Client: The target is a bacterial DinB superfamily protein.

Target sequence: MASSLIGVLKILFTRDLTKLREEISRYENEENLWRVAPGTTNSGGNLCLHLIGNLNTYIAAEFGGTGYVRDRAHEFAGKDIPVAELLVMIDRTIVDVNKGLDEVAEEQLLQDYPQLVFAEKTTTEYFLVHLAGHLSYHLGQINYHRRMLEAG

Starting minibinder: MLEDLSVDDFFDRLFEFDLGDDGKKFVEKFEERIEELEEDPDSDYAEKEELYYEFFVESKKISENDPGFNPEFLKLIEDYYNERFDIFAI

Predicted complex (target, then binder):
């Protein structure tokens, strides 16, 4: 285990984005990726696009200066993007998130995250931990989305 | 649950805050836009979600100049959005 919060977060983001890549690749019928399961509001494909946009915005662009410009509307309205393209986007996100995290100075962790993302400001460390939890939360939704739509 | 709150009840709660004149007009304009979209049989989930998200983002900007747009006010919008659209992500 790494000895710093940033080191731990790099491990967790890499682990879970790699898991996301695996989940997306495991859809046997690619159409299912873009279906909304009964009782839910978002497809696995849109949740994947959302995770990519979220992390590229709040980590990669904010700290790594990638110039990523978020199209949040497309995260929820996009459809029928080939799996191969999604995998490339995830692979790029892994690289750019790790580079962004390398740019976070230790003293920044206790300072406010630069953007007012929630109803009130949070520390950078709180928000980075939130983003790790957010990734895991939607990853779980995607896992169940795939399992439920492809069972039977 | 906030997700069970009608659009009217949601905005009634927002108007309980001591908003400035410009802030009130802003909220009223979004109330009208949201009600029209909610009543439109052709509108879809993504359109509604985007409008509520825009309302939250623009409300945060207003909070720089309107003390009535305090953290509790903004939290109500944030919570209503997250619960109504079953999405845990900004």
């Amino acid at each position: 285990m790494a000895s710093s919060l940033i080191g731990v977060l790099k491990i967790l983001f890499t682990r879970d984005l790699t898991k996301l890549r695996e989940e997306i690749s495991r859809y046997e019928n690619e159409e299912n990726l873009w279906r909304v399961a009964p009782g839910t509001t978002n497809s696995g494909g849109n949740l994947c696009l959302h995770l990519i946009g979220n992390l590229n915005t709040y980590i990669a662009a904010e700290f790594g200066g990638t110039g990523y410009v978020r199209d949040r509307a497309h995260e929820f309205a996009g459809k029928d993007i080939p799996v191969a393209e999604l995998l490339v986007m995830i692979d790029r996100t892994i690289v750019d998130v790790n580079k962004g995290l390398d740019e976070v100075a230790e003293e920044q962790l206790l300072q406010d995250y630069p953007q007012l993302v929630f109803a009130e400001k949070t520390t950078t460390e709180y928000f980075l931990v939130h983003l790790a939890g957010h990734l895991s939360y939607h990853l779980g939704q995607i896992n169940y989305h795939r399992r439920m739509l492809e069972a039977g | 649950m906030l997700e069970d709150l009608s659009v009217d009840d949601f905005f009634d709660r927002l108007f309980e805050f001591d908003l400035g004149d410009d802030g009130k007009k802003f909220v009223e304009k979004f109330e009208e836009r949201i009600e029209e979209l909610e009543e439109d049989p052709d509108s879809d989930y993504a359109e509604k979600e985007e409008l509520y998200y825009e309302f939250f983002v623009e409300s945060k900007k207003i909070s720089e100049n309107d003390p009535g747009f305090n953290p509790e006010f903004l939290k109500l919008i944030e919570d209503y959005y997250n619960e109504r659209f079953d999405i845990f992500a900004i």

Consultant: The structures, and every verdict on whether a mutation strengthens, weakens or maintains binding, are computed rather than measured.

Client: The first step changes the binder's phenylalanine 56 to isoleucine and phenylalanine 85 to tyrosine. What happens?

Consultant: The result is a poorer predicted binder, so the starting design remains the template, the one we build on. In helix 3, Phe56 rests against target Phe118, whereas Ile56 finds no steady partner. In helix 4, Tyr85 keeps a backbone hydrogen bond to target Thr41 and adds one to Asn42. The lost aromatic contact is a plausible cost, though the mutations are not separated.

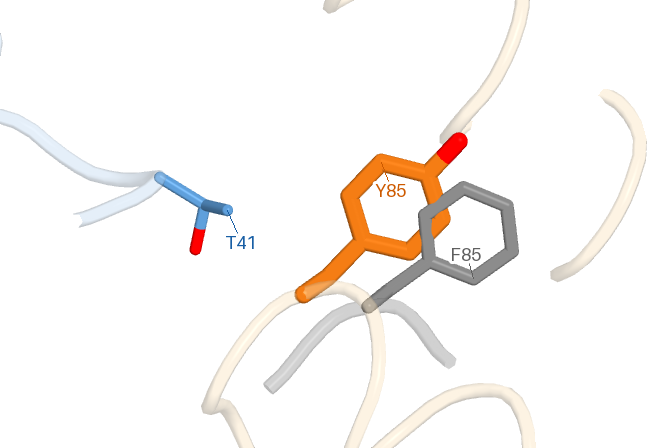
Phenylalanine 85 to tyrosine near target Thr41, with the old side chain gray, the new one orange and target residues blue. Each close-up shows one of several predicted models, with close polar atoms joined by dashes; some don't hold up in repeat predictions, and the text doesn't count them.

Client: What about glutamate 49 to tyrosine with phenylalanine 88 to asparagine?

Consultant: That ranks worse than the template. Position 49, in helix 3, trades a salt bridge with target Arg72 for a hydrogen bond. In the binder's tail loop, Phe88 lies against target His130, His134 and Tyr137, but Asn88 retains only Tyr137. A small amide probably covers those rings poorly.

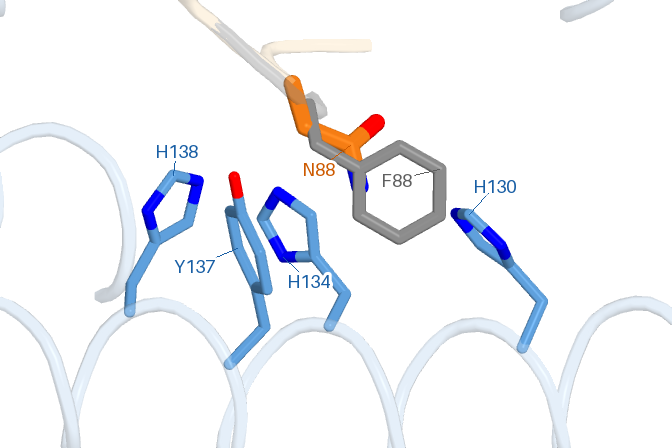
Phenylalanine 88 to asparagine, with target His130, His134, Tyr137 and His138.

Client: And glutamate 49 to tryptophan with lysine 60 to methionine?

Consultant: It comes out far behind in the prediction, with no reliable placement of the binder. In the template, Lys60 of helix 3 donates hydrogen bonds to the backbone of target Leu116 and Val117. Methionine's side chain cannot do that, and tryptophan cannot form Glu49's salt bridge, so either may contribute.

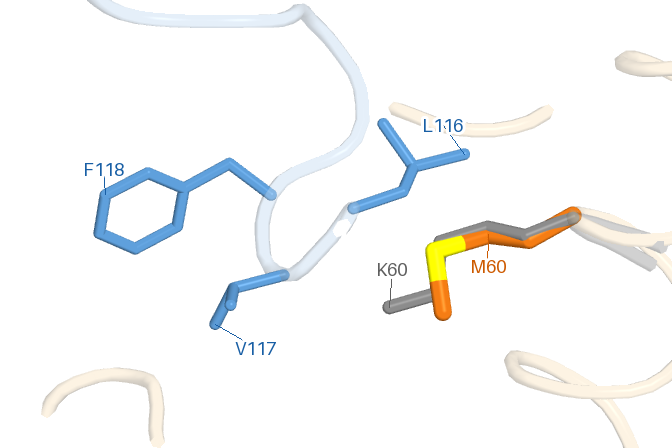
Lysine 60 to methionine, with target Leu116, Val117 and Phe118.

Client: How does tyrosine 53 to leucine fare alongside phenylalanine 56 to tyrosine?

Consultant: Predicted affinity is far lower. These helix 3 rings normally meet the target at Arg72 and Phe118, respectively. The new complex is too uncertain to show whether removing one ring or adding a hydroxyl to the other is responsible.

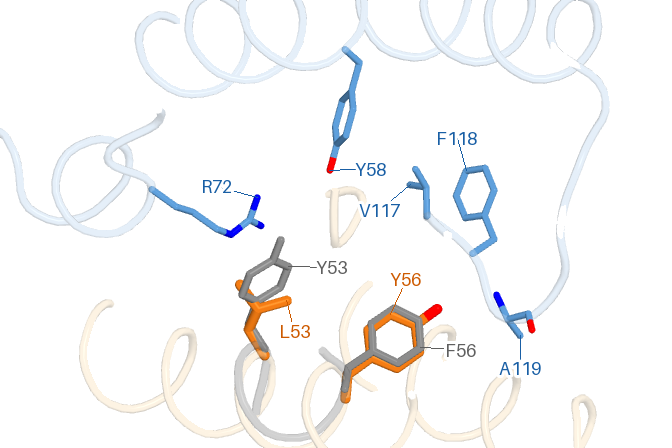
Tyrosine 53 to leucine and phenylalanine 56 to tyrosine, with target Tyr58, Arg72 and Phe118.

Client: Suppose we change tyrosine 53 to lysine and leucine 74 to methionine.

Consultant: The design ranks far worse, and its docking is unreliable. Lysine would put a positive charge where Tyr53 leans on the target's positive Arg72, which may repel it. But Leu74, the helix 4 contact with target Ala119, changes too.

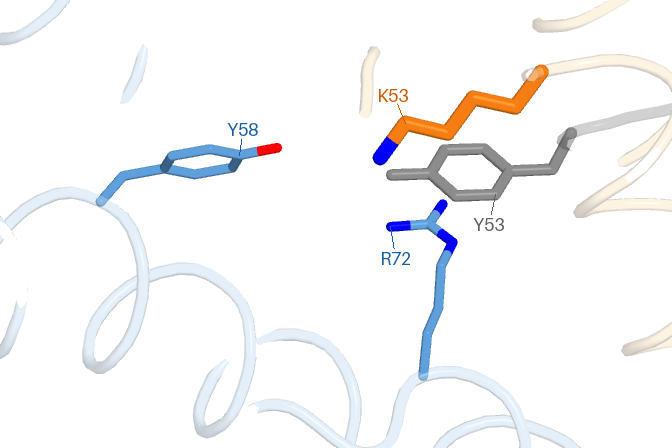
Tyrosine 53 to lysine, with target Tyr58 and Arg72.

Client: What does leucine 74 to phenylalanine do alone?

Consultant: It makes a far poorer predicted binder, again without a trustworthy bound arrangement. Leucine fits against the target's small Ala119, and I infer that this spot is sensitive to shape and accommodates a rigid ring badly. The starting design is still the template.

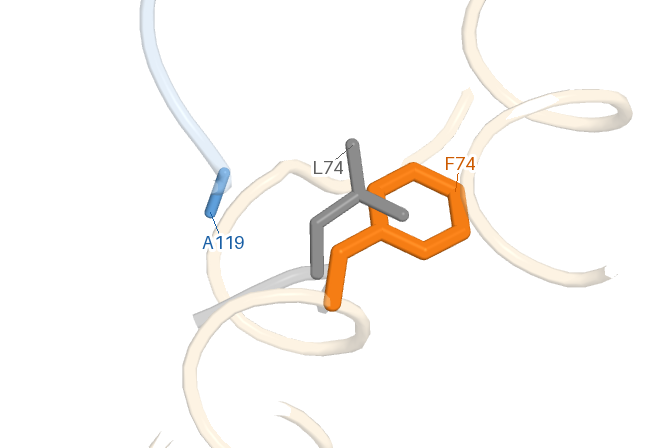
Leucine 74 to phenylalanine, with target Ala119.

Client: Next is tyrosine 45 to asparagine with alanine 89 to valine.

Consultant: This pair comes out ahead in the prediction and becomes the template. In the tail, Ala89 only grazes target His50 and Arg72, while Val89 reaches Phe118, plausibly burying more hydrophobic surface. In helix 3, Asn45 replaces tyrosine's broader contact with target Thr41 and Asn42 by a hydrogen bond to the Thr41 backbone. Elsewhere, binder Ala46 meets target Phe76 and binder Glu78 bonds to the backbone of target Ala119, although binder Ile90 loses its bond to target Asn54. Neither mutation can take sole credit.

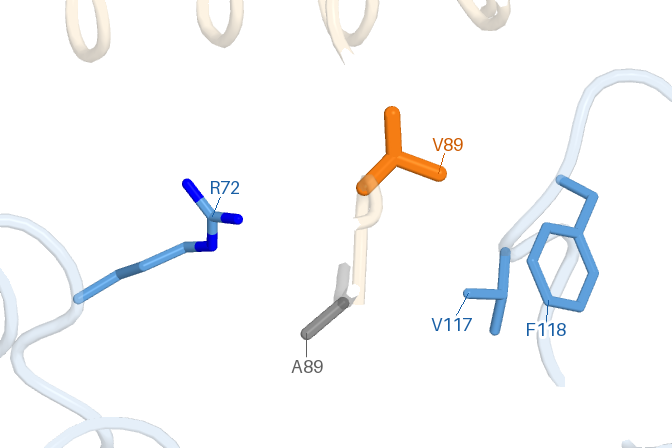
Alanine 89 to valine, with the old binder overlaid on the new pose beside target Arg72, Val117 and Phe118.

Client: On that template, what about glutamate 49 to arginine?

Consultant: Predicted affinity is lower. Arg49 still touches target Phe76 and gains a hydrogen bond to Asn42, but its position no longer pairs with Arg72. Binder Glu50 takes over that salt bridge, while the new contacts of Asn45 and Ala46 disappear. A long, positive side chain near target Arg72 seems to unsettle its neighbours.

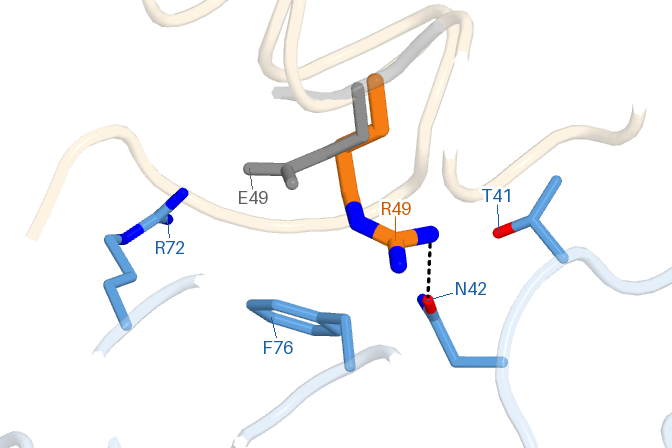
Glutamate 49 to arginine, with target Thr41, Asn42, Arg72 and Phe76.

Client: And proline 71 to valine with lysine replacing arginine 84?

Consultant: That ranks better, and both helix 4 mutations carry forward. Val71 touches target Glu120 as proline does, and Lys84, like arginine, only brushes target Thr41. Binder Phe56 gains contact with target Ala119, but the contacts at the mutated positions do not explain the improvement.

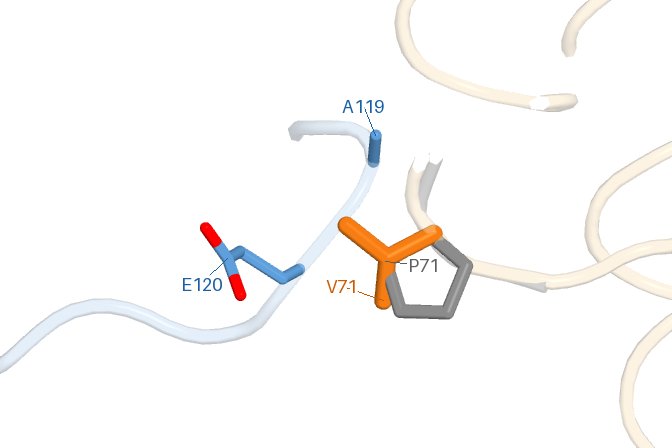
Proline 71 to valine, with target Ala119 and Glu120.

Client: What follows from phenylalanine 56 to leucine and tyrosine 81 to aspartate?

Consultant: The design falls far behind the new template in the prediction. Leu56 loses the ring's contacts with target Phe118 and Ala119, and Asp81, in helix 4, loses tyrosine's hydrogen bond to target Arg72. Both replacements are probably too short, even though aspartate's charge would suit arginine.

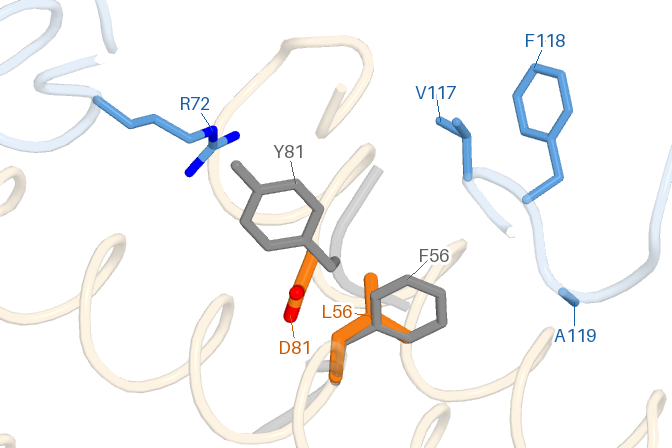
Phenylalanine 56 to leucine and tyrosine 81 to aspartate, with target Arg72, Phe118 and Ala119.

Client: How about lysine 60 to arginine with valine 89 to serine?

Consultant: It is a poorer predicted binder. Arg60 preserves the hydrogen bonds to the backbone of target Leu116 and Val117. Ser89 exchanges contact with target Phe118 for a hydrogen bond to His130, and neighbouring tail residues lose contacts too. That suggests a nonpolar group suits position 89, although arginine may share the blame.

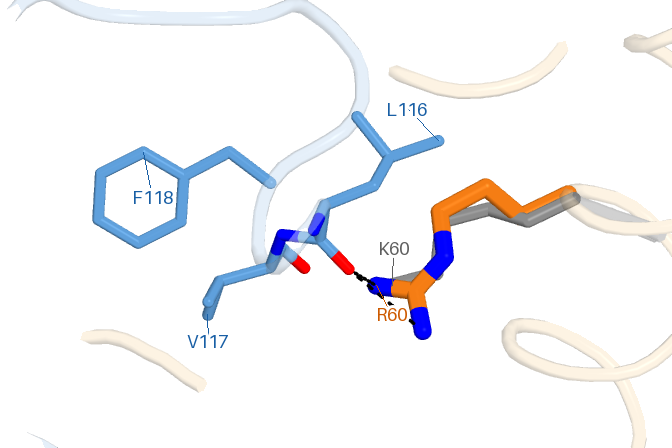
Lysine 60 to arginine, with target Leu116, Val117 and Phe118.

Client: The next step takes glutamate 50 to tyrosine and tyrosine 53 to phenylalanine.

Consultant: It ranks worse. In helix 3, Tyr50 settles against target Ala73, which glutamate scarcely reaches, and Phe53 stays against target Arg72. The cost may lie in the tail, where Val89 leaves target Phe118 and Ile90 shifts from target His134 to His130.

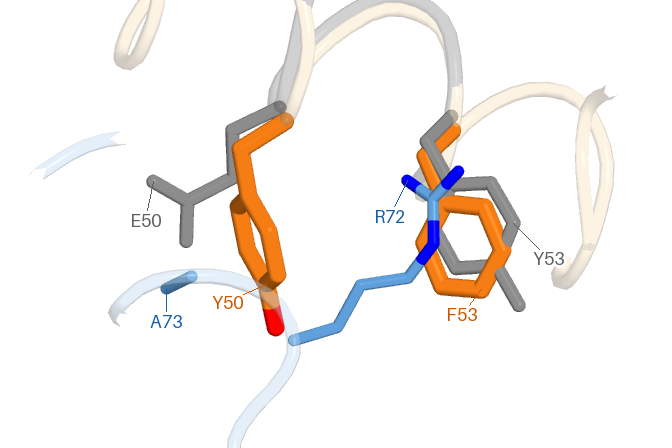
Glutamate 50 to tyrosine and tyrosine 53 to phenylalanine, with target Arg72 and Ala73.

Client: What of tyrosine 53 to glutamine with aspartate 86 to valine?

Consultant: Predicted affinity is much lower. The tail's Asp86 hydrogen-bonds to target Tyr137 and Gln141, which valine's side chain cannot do. Gln53 still meets target Arg72, though without a ring's broad face, and binder Val89 again loses target Phe118. Either mutation could matter.

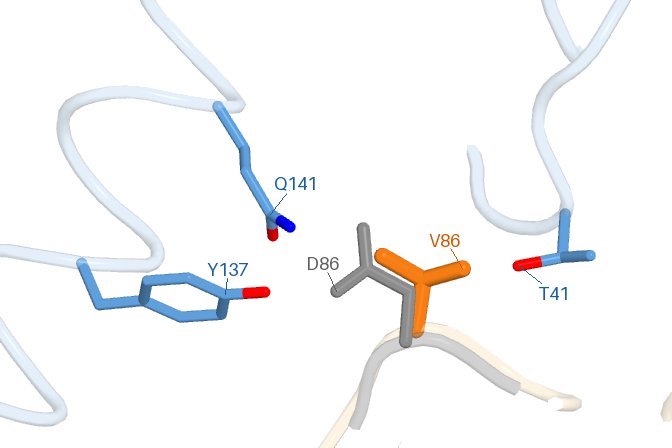
Aspartate 86 to valine, with target Thr41, Tyr137 and Gln141.

Client: And glutamate 49 to serine with aspartate 86 to glutamate?

Consultant: The prediction is about level, so the template stays. Ser49 gives up target Arg72 and Phe76, while Glu86 rests on target Thr41 instead of bonding to Tyr137 and Gln141. The contacts do not explain why this costs so little, but neither the salt bridge nor those hydrogen bonds appear indispensable.

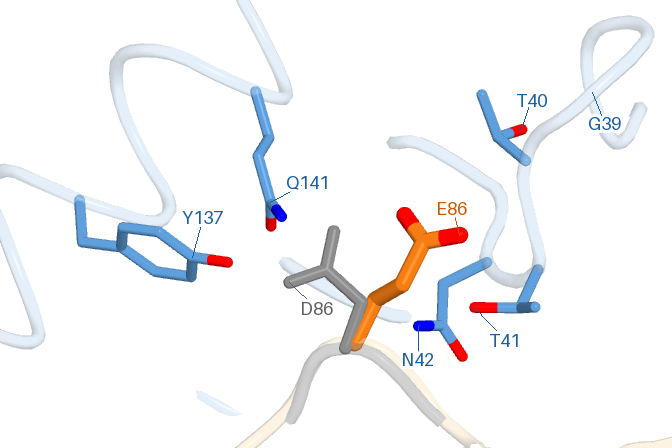
Aspartate 86 to glutamate, with target Thr41, Asn42, Tyr137 and Gln141.

Client: What happens with tyrosine 53 to glutamate and isoleucine 87 to threonine?

Consultant: This ranks far worse. Glu53 touches target Arg72 without forming a salt bridge. In the tail, Ile87 nestles among target His50, Phe76 and His138, whereas Thr87 offers only a hydrogen bond to His138. Binder Val89 also loses target Phe118. Reduced nonpolar contact may be the cause, from either mutation or both.

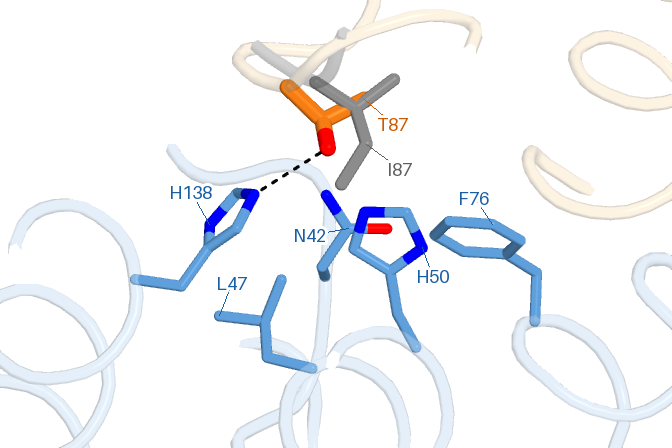
Isoleucine 87 to threonine, with target Leu47, His50, Phe76 and His138.

Client: And isoleucine 90 to threonine by itself?

Consultant: It gives a better predicted binder and is kept. At the tail's tip, Thr90 retains isoleucine's contacts with target Tyr58, Val117, Phe118 and Phe127, though not His134. Its hydroxyl adds hydrogen bonds to target Asn54 and His130, and its backbone also bonds to Asn54. The backbone of binder Val89 gains a bond to target Arg72. Threonine probably suits this partly polar site because it supplies both a methyl group and a hydroxyl.

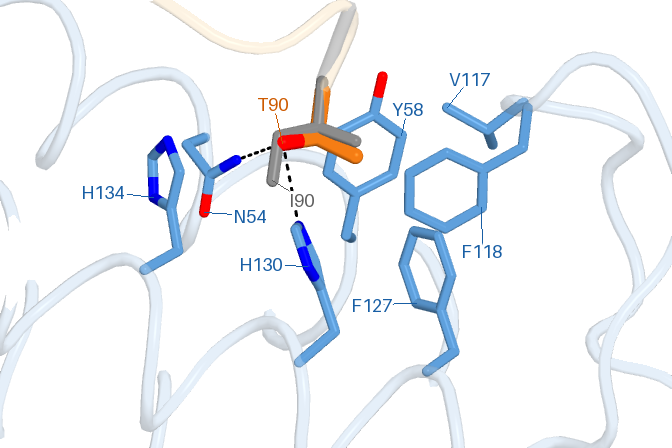
Isoleucine 90 to threonine, with target Asn54, Tyr58, Phe118, Phe127 and His130.

Client: Which design is best overall?

Consultant: The one combining Asn45, Val71, Lys84, Val89 and Thr90. It ranks far better than the start, and its interface is predicted with confidence.

Final sequence: MLEDLSVDDFFDRLFEFDLGDDGKKFVEKFEERIEELEEDPDSDNAEKEELYYEFFVESKKISENDPGFNVEFLKLIEDYYNEKFDIFVT

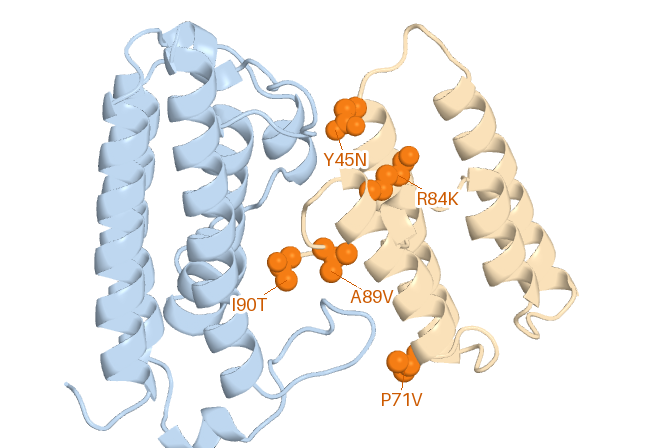
The whole final complex, with the target pale blue, the binder pale orange and side chains that differ from the start as orange spheres.

Client: So what does this target want from a binder?

Consultant: The predictions favor a closely fitted tail: hydrophobic Ile87 against target His50, Phe76 and His138, aromatic Phe88 against target His130, His134 and Tyr137, and nonpolar Val89 against target Phe118. At the tip they favor Thr90, the only improvement traced to a single mutation, which adds hydrogen bonds while preserving most of the packing.

On the helices, they favor Tyr53 and Tyr81 around target Arg72, Phe56 against target Phe118, Leu74 against target Ala119, and a donor such as Lys60 for the target backbone at Leu116 and Val117. Binder positions 49 and 86 allow some latitude, at least as the serine and glutamate pair.

They disfavor arginine at binder position 49 and phenylalanine at 74. Less certainly, since the evidence comes from paired mutations, they disfavor removing the rings at 53, 56, 81 or 88, and trading nonpolar contact at 87 or 89 for a hydrogen bond.